# Side-chain chemistry of a minibinder against a Sulfurimonas YfiR family protein

This site on a YfiR family protein from an unclassified Sulfurimonas posed a mixed chemical problem. A binder had to cover nonpolar and aromatic side chains on helices while accommodating nearby charges and the polar backbone of a loop. No experimental measurements were used, so all structures and binding effects were computational predictions.

Target sequence: MQIVRIAFFILLVLNAHAYESEAKLQSAIIGKIAEYITWPNDRRSSFTITILKNQMGTHFEDFYKNNTIKGKPVRIVLRDDVARAKNPEVLYVSGKNARQLPTILNTLKNQPVLTVSDMRGFAEKGGMVQIYFTGQRMRLKVNLDALEAHGLKASPHLLRFVDIVKEHN

Starting 84-residue binder: SEEEKLIRQAYIYMGNLLIDDKEAFFKSLKAIRNGDEEYIKSLDKEAEKLLKALLNSGEKKKHIDDLREFKEFMFGDDEDEEEE

Computed backbone of the complex, before any changes:
């Protein structure tokens, strides 16, 4: 009984840590990406990350409780609909948004909102930054034209680490 | 494969180590590069297993370079840290 309980608990802990570790890593990476981006109007006292249809539990909130972006406290906002997003600096678009992606991107047209996702094809479909794994390594795709068309500027330092892609259509 | 899964876990471990404890990241990376098995054995069992997977990999140099690139991404604007 005791040995079986210990083995089962260890397996559950290992699985939970692997999931939490990857989500925590994404949270940190998104903040660093934001440090490399310049918004055209930087007058707010906080940095807002809105998450559409959150699939990452409390990891964004937990990470940014004690961390800043561009020297500002970070406000995490959860929404199910882009129409209720109140001009965030960053919009994280979970994979649950795949069917609504064209509508989401049209709603954000010309707004200086950095769109980020791990959705397959996100950058090629008009999103700005896609996070993905290839083999063992996490990589970034950046649709630089989309980013610049919305008034955002990427530091040359970011561009050293990313695959620059073009929108397809 | 089992090795590819273990290397991915090692990348995630090292990535979070960089975020949580940058000094420990550099010590671990140095230990992998130099084959410092004594340091690696001093870690907990899970960490030892993951770092040994990197140490004994046929692509060890690639893994070290990938992890160094991630460090440059996270802290590349701090030249003082790169010169240590």
């Amino acid at each position: 009984m005791q040995i079986v309980r210990i083995a089962f608990f260890i397996l559950l802990v290992l699985n939970a840590h692997a999931y939490e570790s990857e989500a925590k890593l994404q949270s940190a990476i998104i903040g660093k990406i934001a440090e490399y981006i310049t918004w055209p109007n930087d007058r707010r006292s906080s940095f807002t990350i809105t998450i559409l249809k959150n699939q990452m539990g409390t990891h964004f909130e937990d990470f940014y409780k004690n961390n800043t972006i561009k020297g500002k406290p970070v406000r995490i906002v959860l929404r199910d609909d882009v129409a209720r997003a109140k001009n965030p600096e960053v919009l994280y678009v979970s994979g649950k948004n795949a069917r609504q992606l064209p509508t989401i991107l049209n709603t954000l047209k010309n707004q200086p909102v950095l769109t980020v996702s791990d959705m397959r094809g996100f950058a090629e479909k008009g999103g700005m930054v896609q996070i993905y794994f290839t083999g063992q390594r996490m990589r970034l795709k950046v649709n630089l034209d989309a980013l610049e068309a919305h008034g955002l500027k990427a530091s040359p330092h970011l561009l050293r680490f990313v695959d620059i892609v073009k929108e397809h259509n | 494969s089992e090795e590819e899964k273990l290397i991915r876990q090692a990348y995630i471990y090292m990535g979070n180590l960089l975020i949580d404890d940058k000094e420990a990241f550099f010590k671990s990376l140095k230990a992998i590069r130099n084959g410092d098995e004594e340091y690696i054995k001093s870690l907990d069992k899970e960490a030892e297993k993951l770092l040994k997977a990197l140490l004994n990999s046929g692509e060890k140099k690639k893994h070290i370079d990938d992890l160094r690139e991630f460090k440059e991404f996270m802290f590349g604007d701090d030249e003082d840290e790169e010169e240590e």

The binder met the target through its helices 1 and 5. In each round, a script introduced mutations into the template, the best binder so far. Because mutations came in groups, no outcome could be assigned to one alone.

## Round 1: asparagine 16 to isoleucine, glutamate 46 to tryptophan, glycine 76 to leucine

Binder Asn16, in helix 1, hydrogen-bonded to the backbone of target Ser21; the other two lacked steady contacts. Predicted affinity following these mutations turned out much lower. The pose shifted, with Ile16 against target Ser21, Lys24 and Leu25, Trp46 against Leu14, and Leu76 against Tyr36. The added nonpolar contact apparently could not offset the displacement and the lost hydrogen bond.

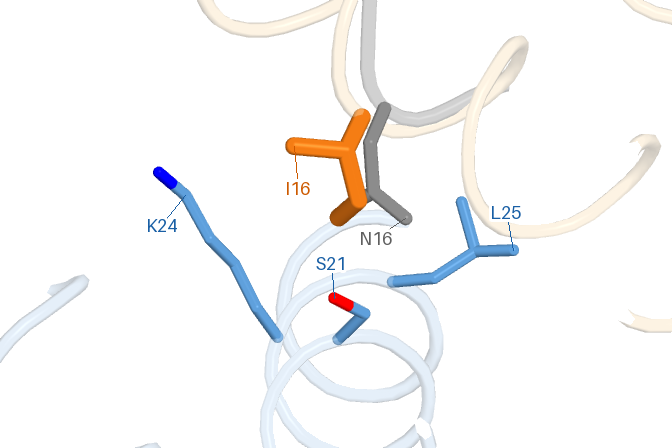
Asparagine 16 to isoleucine beside target Ser21, Lys24 and Leu25, with the old side chain gray, the new one orange and target residues blue. Dashes in these pictures mark polar contacts in a single prediction; the text counts only contacts that most of the models share.

## Round 2: glutamate 72 to leucine, methionine 74 to phenylalanine

In helix 5, binder Glu72 paired with target Arg160 and touched Phe161, while Met74 lay against Lys32. The mutations probably made little difference to predicted binding, and the template stayed. Leu72 kept only target Phe161, whereas Phe74 added Ala28 and Ile29. Broader packing may have balanced the lost salt bridge.

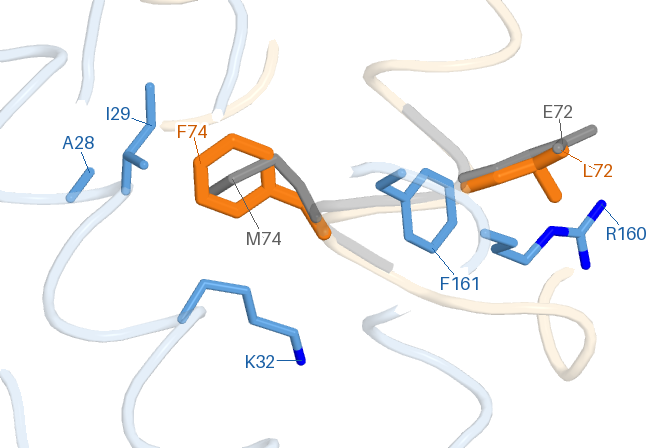
Methionine 74 to phenylalanine and glutamate 72 to leucine, with target Ala28, Ile29, Lys32, Arg160 and Phe161.

## Round 3: glutamate 4 to aspartate, tyrosine 11 to lysine, glutamate 72 to alanine

In helix 1, binder Glu4 grazed target Gln136 and Tyr11 rested on Gln136 and Arg137; Glu72 paired with Arg160. The mutations left the predicted hold tighter, and the variant became the template. Asp4 hydrogen-bonded to target Gln136 and Lys11 to its backbone, plausibly anchoring helix 1 to the loop. Ala72 still touched target Phe161, and binder Asp77 took over the salt bridge.

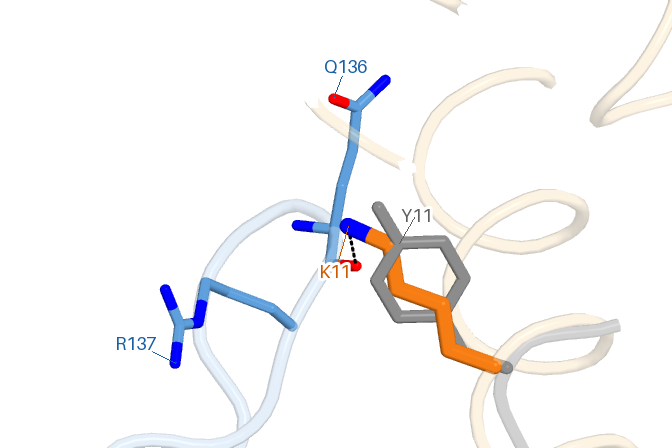
Tyrosine 11 to lysine, with target Gln136 and Arg137.

## Round 4: aspartate 4 to glutamate, asparagine 16 to tyrosine, phenylalanine 70 to aspartate

Binder Asp4 and Asn16 hydrogen-bonded to target Gln136 and Ser21, respectively, and Phe70, in helix 5, covered Leu25, Ile29 and Met138. The variant was predicted to be a far worse binder than the template. It could not be placed reliably. Burying a carboxylate against nonpolar side chains was a plausible cost, as was crowding by Tyr16.

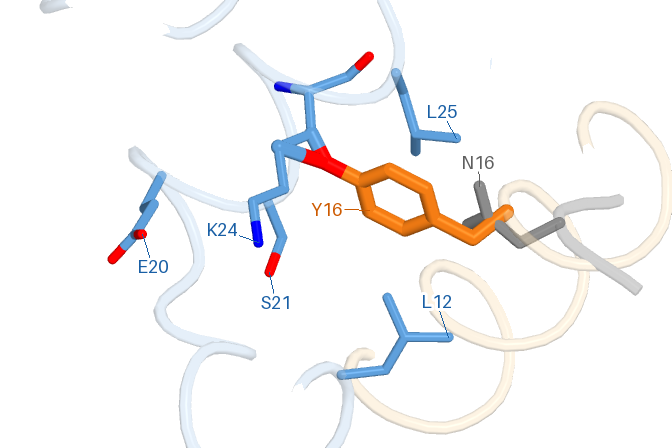
Asparagine 16 to tyrosine, with target Ser21, Lys24 and Leu25.

## Round 5: aspartate 66 to glutamate, methionine 74 to tryptophan

In helix 5, binder Asp66 formed a salt bridge with target Arg137, and Met74 touched Ala28 and Lys32. The mutations were computed to be favorable and were carried forward. Glu66 preserved the bridge, and Trp74 added target Ile29. The broad indole may have covered this helix better, although phenylalanine had made the same contacts in round 2 without a net gain.

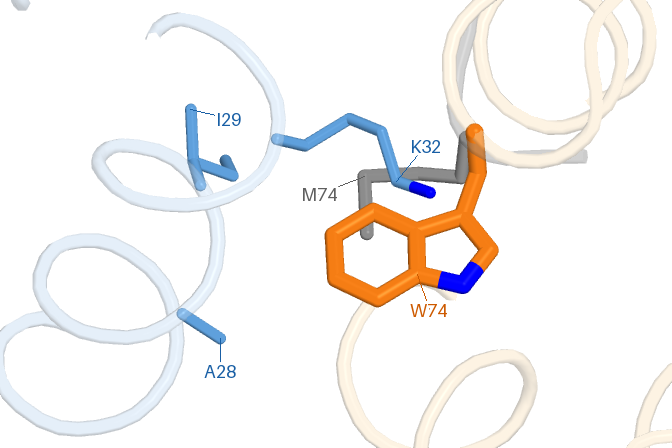
Methionine 74 to tryptophan, with target Ala28, Ile29 and Lys32.

## Round 6: aspartate 4 to leucine, phenylalanine 73 to tryptophan

Binder Asp4 hydrogen-bonded to target Gln136, while Phe73, in helix 5, sat among Ile29, Lys32, Ile33, Tyr36, Leu158 and Phe161. According to the structural model, the mutations greatly decreased binding. Leu4 could not supply the hydrogen bond, and Trp73 reached target Leu140 and His157 but left Ile29. The larger ring may have fitted poorly despite touching more residues.

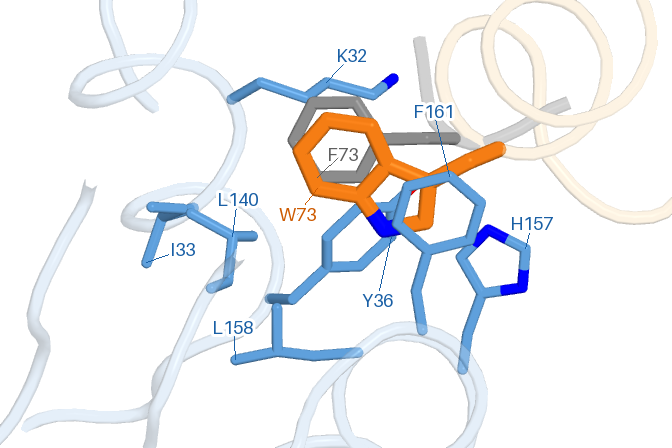
Phenylalanine 73 to tryptophan, with target Ile33, Tyr36, Leu140, His157 and Phe161.

## Round 7: arginine 8 to lysine, aspartate 20 to asparagine, glutamate 59 to leucine

In helix 1, binder Arg8 lay along target Phe133 to Arg137, bonding to the Gly135 backbone, and Asp20 paired with Lys24. Glu59, in a loop, grazed target Gln136. Predicted affinity turned out lower. Lys8 paired with target Glu22 but lost the backbone bond, Asn20 forfeited its salt bridge, and Leu59 made no steady contact. Lysine's charge seemingly could not replace the branched guanidinium group.

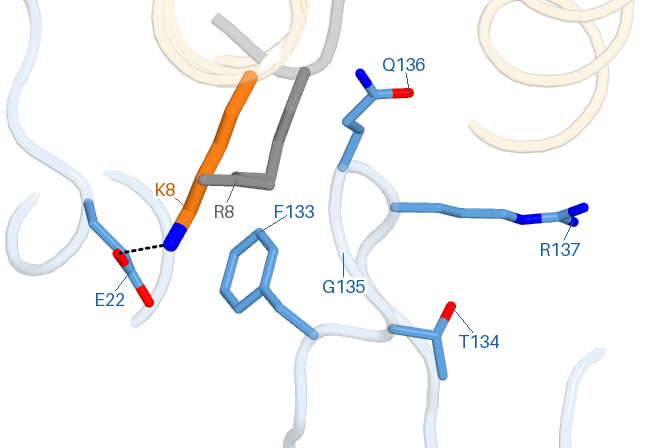
Arginine 8 to lysine, with target Glu22 and Phe133 through Arg137.

## Round 8: lysine 11 to leucine, glutamate 59 to glutamine, phenylalanine 75 to methionine

Binder Lys11 bonded to the backbone of target Gln136 and touched Arg137; Glu59 and Phe75 only brushed Gln136 and Tyr36, respectively. The mutations probably impaired binding, as modelled. Leu11 merely rested on target Gln136, and the other two lacked steady contacts. Losing the lysine's hydrogen bond may have loosened the loop, where binder Arg8 also shed contacts.

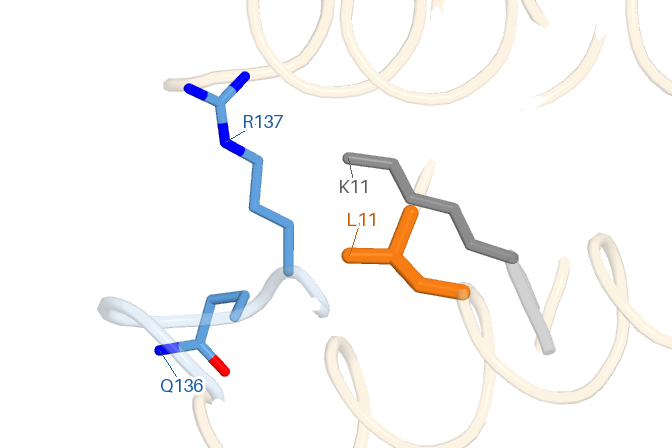
Lysine 11 to leucine, with target Gln136 and Arg137.

## Round 9: lysine 5 to glutamate, arginine 8 to asparagine, asparagine 16 to leucine

Binder Lys5 skimmed target Gly135, Arg8 bonded to its backbone, and Asn16 bonded to the backbone at Ser21 and Leu25. The mutations left the predicted hold far looser. No dependable pose emerged. Asparagine was probably too short to replace arginine, and a leucine side chain cannot hydrogen-bond, so helix 1 may have lost two anchors.

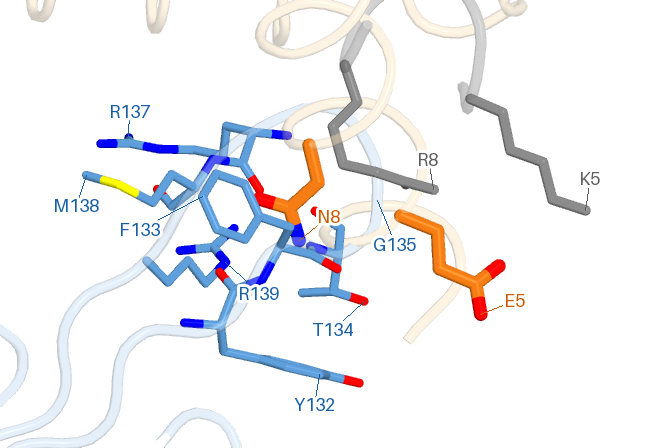
Arginine 8 to asparagine and lysine 5 to glutamate, laid onto the template's pose near target Phe133 through Arg137.

## Round 10: aspartate 4 to valine, glutamate 59 to phenylalanine, glutamate 66 to arginine

Binder Asp4 bonded to target Gln136, Glu59 grazed it, and Glu66 paired with Arg137. The variant was expected to be a much worse binder than the template. Its placement was uncertain, but the charge reversal presumably made a salt bridge repulsive, while valine removed a hydrogen-bond acceptor.

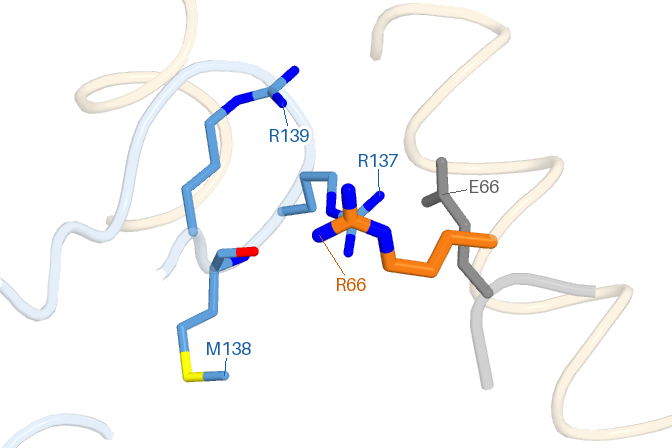
Glutamate 66 to arginine, laid onto the template's pose near target Arg137, Met138 and Arg139.

## Round 11: arginine 8 to proline, asparagine 16 to histidine, glutamate 46 to arginine

Binder Arg8 lined the target loop, Asn16 bonded to Ser21 and Leu25, and Glu46, in helix 4, brushed Leu14. The mutations were computed to be strongly unfavorable. In a shifted pose, Pro8 scarcely reached target Gly135, His16 kept the bond to Ser21 only, and Arg46 had no steady partner. Proline may also have distorted helix 1, since binder Asp4 left the loop too.

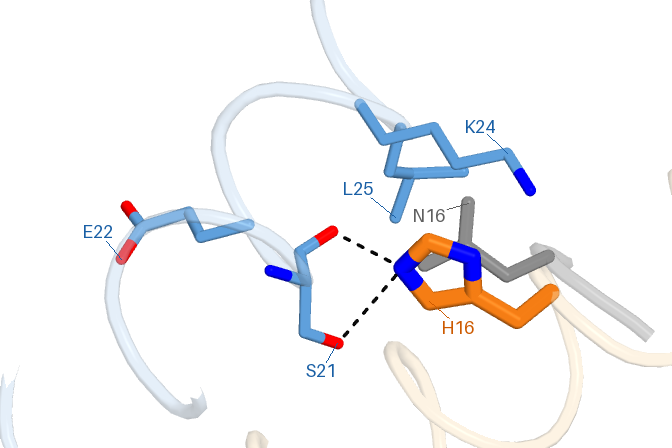
Asparagine 16 to histidine, with target Ser21, Glu22, Lys24 and Leu25.

## Round 12: leucine 6 to isoleucine, isoleucine 12 to valine, aspartate 77 to asparagine

Binder Leu6 lacked steady contacts, Ile12 touched target Ser21, Glu22, Leu25 and Phe133, and Asp77 grazed His157. According to the structural model, the mutations increased binding, giving a new template. Ile6 stayed off the interface and Val12 kept the same neighbors. Asn77 settled against target Tyr36 with a backbone hydrogen bond, and binder Arg8 gained a salt bridge to target Glu22; either could have contributed.

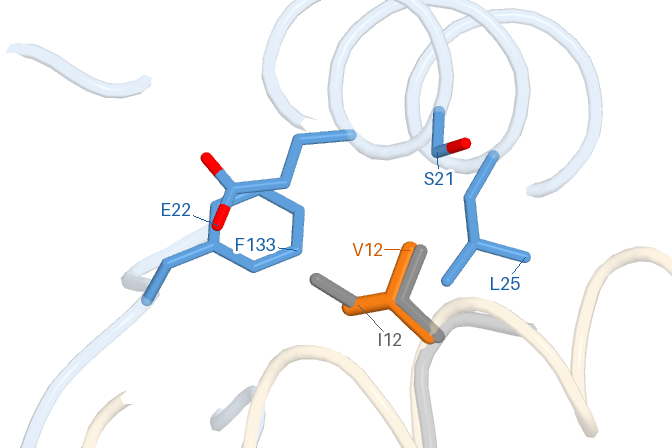
Isoleucine 12 to valine, with target Ser21, Glu22, Leu25 and Phe133.

## Round 13: lysine 11 to histidine, phenylalanine 73 to tyrosine

Binder Lys11 bonded to the backbone of target Gln136, and Phe73 nestled among Ile29, Lys32, Ile33, Tyr36 and Phe161. Predicted affinity turned out far lower. His11 lost the bond, while Tyr73 bonded to the backbone of target Leu158 and retained only Phe161 among its packing partners. Satisfying the hydroxyl may have drawn the ring from its nonpolar pocket.

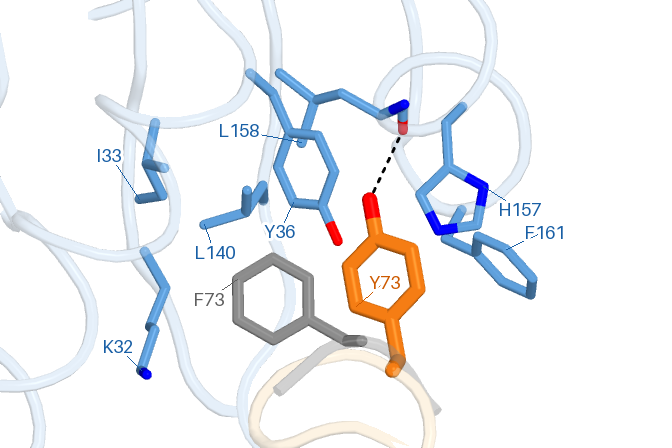
Phenylalanine 73 to tyrosine, with target Ile29, Ile33, Tyr36, Leu158 and Phe161.

## Round 14: aspartate 4 to glutamine, aspartate 80 to leucine

Binder Asp4 touched target Gly135 and bonded to Gln136; Asp80 had no steady partner. The mutations probably impaired binding in the model. Leu80 stayed clear of the target, Gln4 touched Gln136 without bonding, and binder Arg8 lost its bond to target Gly135. The loop seemed to suit a short carboxylate better than a longer amide.

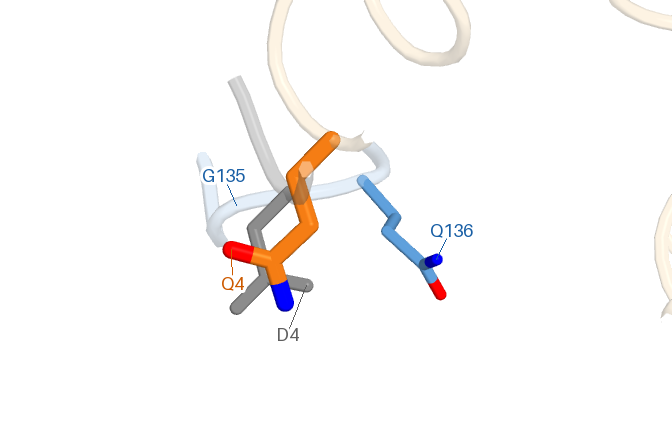
Aspartate 4 to glutamine, with target Gly135 and Gln136.

## Round 15: glutamate 59 to arginine, phenylalanine 70 to glutamine, glutamate 81 to arginine

Binder Phe70 rested on target Ile29, Glu59 skimmed Gln136, and Glu81 lacked steady contacts. The mutations left the computed hold much looser. Neither arginine engaged the target, and Gln70 only brushed Leu25. As in round 4, a polar group probably served this nonpolar surface poorly.

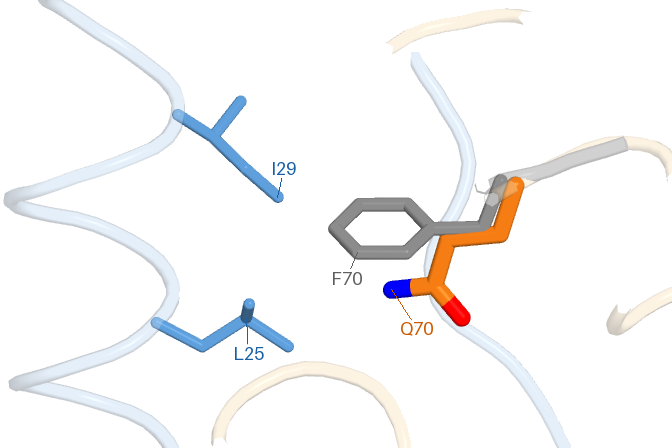
Phenylalanine 70 to glutamine, with target Leu25 and Ile29.

## Round 16: arginine 8 to serine, lysine 11 to leucine, phenylalanine 73 to valine

Binder Arg8 and Lys11 bonded to the target's loop backbone, and Phe73 filled the pocket around Ile33 and Tyr36. The variant was predicted to be a far worse binder than the template. No credible pose was found. Shorter side chains likely weakened both helices' attachments at once.

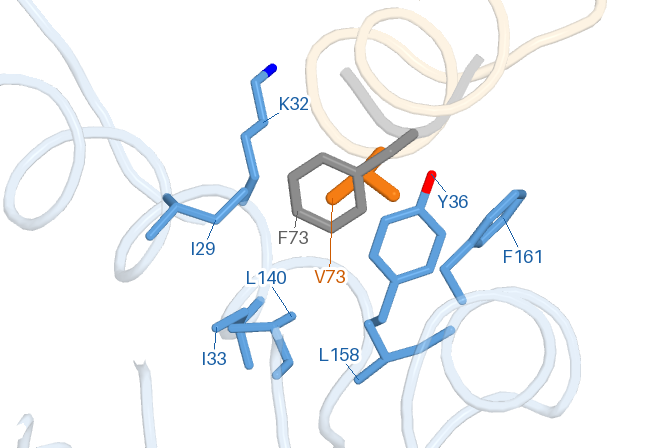
Phenylalanine 73 to valine, with target Ile29, Ile33, Tyr36 and Phe161.

## Round 17: lysine 11 to arginine, isoleucine 19 to threonine

Binder Lys11 bonded to target Gln136 beside Arg137, and Ile19, in helix 1, touched Ala28 and Phe63. The mutations were computed to be strongly unfavorable. Arg11 kept the bond but brought its positive charge close to target Arg137, and Thr19 lost Phe63. Repulsion and reduced packing may both have mattered.

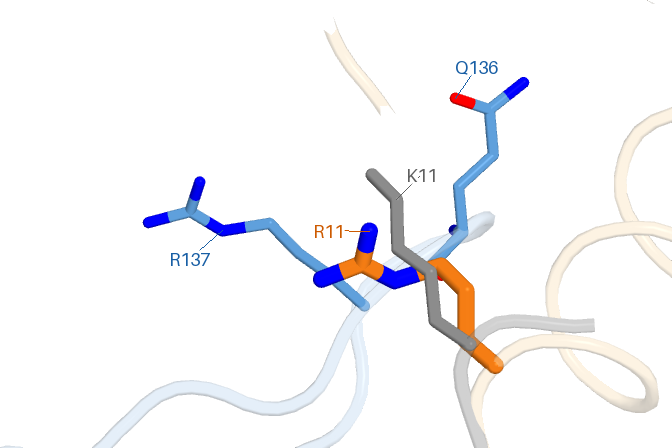
Lysine 11 to arginine, with target Gln136 and Arg137.

## The resulting design

The best design came from round 12 and also carried the mutations of rounds 3 and 5. It was predicted to bind far better than the starting design, with a confidently modelled interface.

Final sequence: SEEDKIIRQAKVYMGNLLIDDKEAFFKSLKAIRNGDEEYIKSLDKEAEKLLKALLNSGEKKKHIDELREFKAFWFGNDEDEEEE

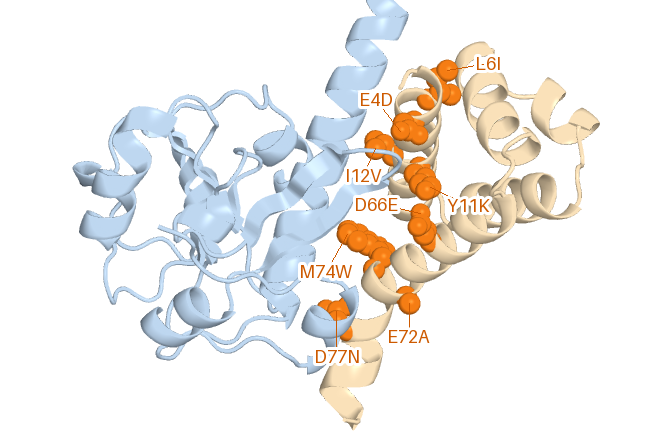
The final complex, with the target pale blue, the binder pale orange and side chains differing from the start as orange spheres.

## What the predictions favored

On helix 1, the predictions favored precisely sized polar side chains: Asp4, Arg8 and Lys11 bonding to the target's Gly135–Gln136 loop, Asn16 to the backbone at Ser21 and Leu25, and Asp20 pairing with Lys24. Binder Val12 and Ile19 supplied compact nonpolar packing.

On helix 5, they favored Glu66 and Glu69 opposite target Arg137, aromatic Phe70, Phe73 and Trp74 over the surface from Ala28 to Tyr36, and Asn77 beside Tyr36. An acid at binder position 72 appeared dispensable.

Though inferred from grouped mutations, the changes to avoid were replacing binder Arg8 or Asn16, nonpolar residues at 4 or 11, polar ones at 19 or 70, arginine at 11 or 66, and resizing or hydroxylating Phe73.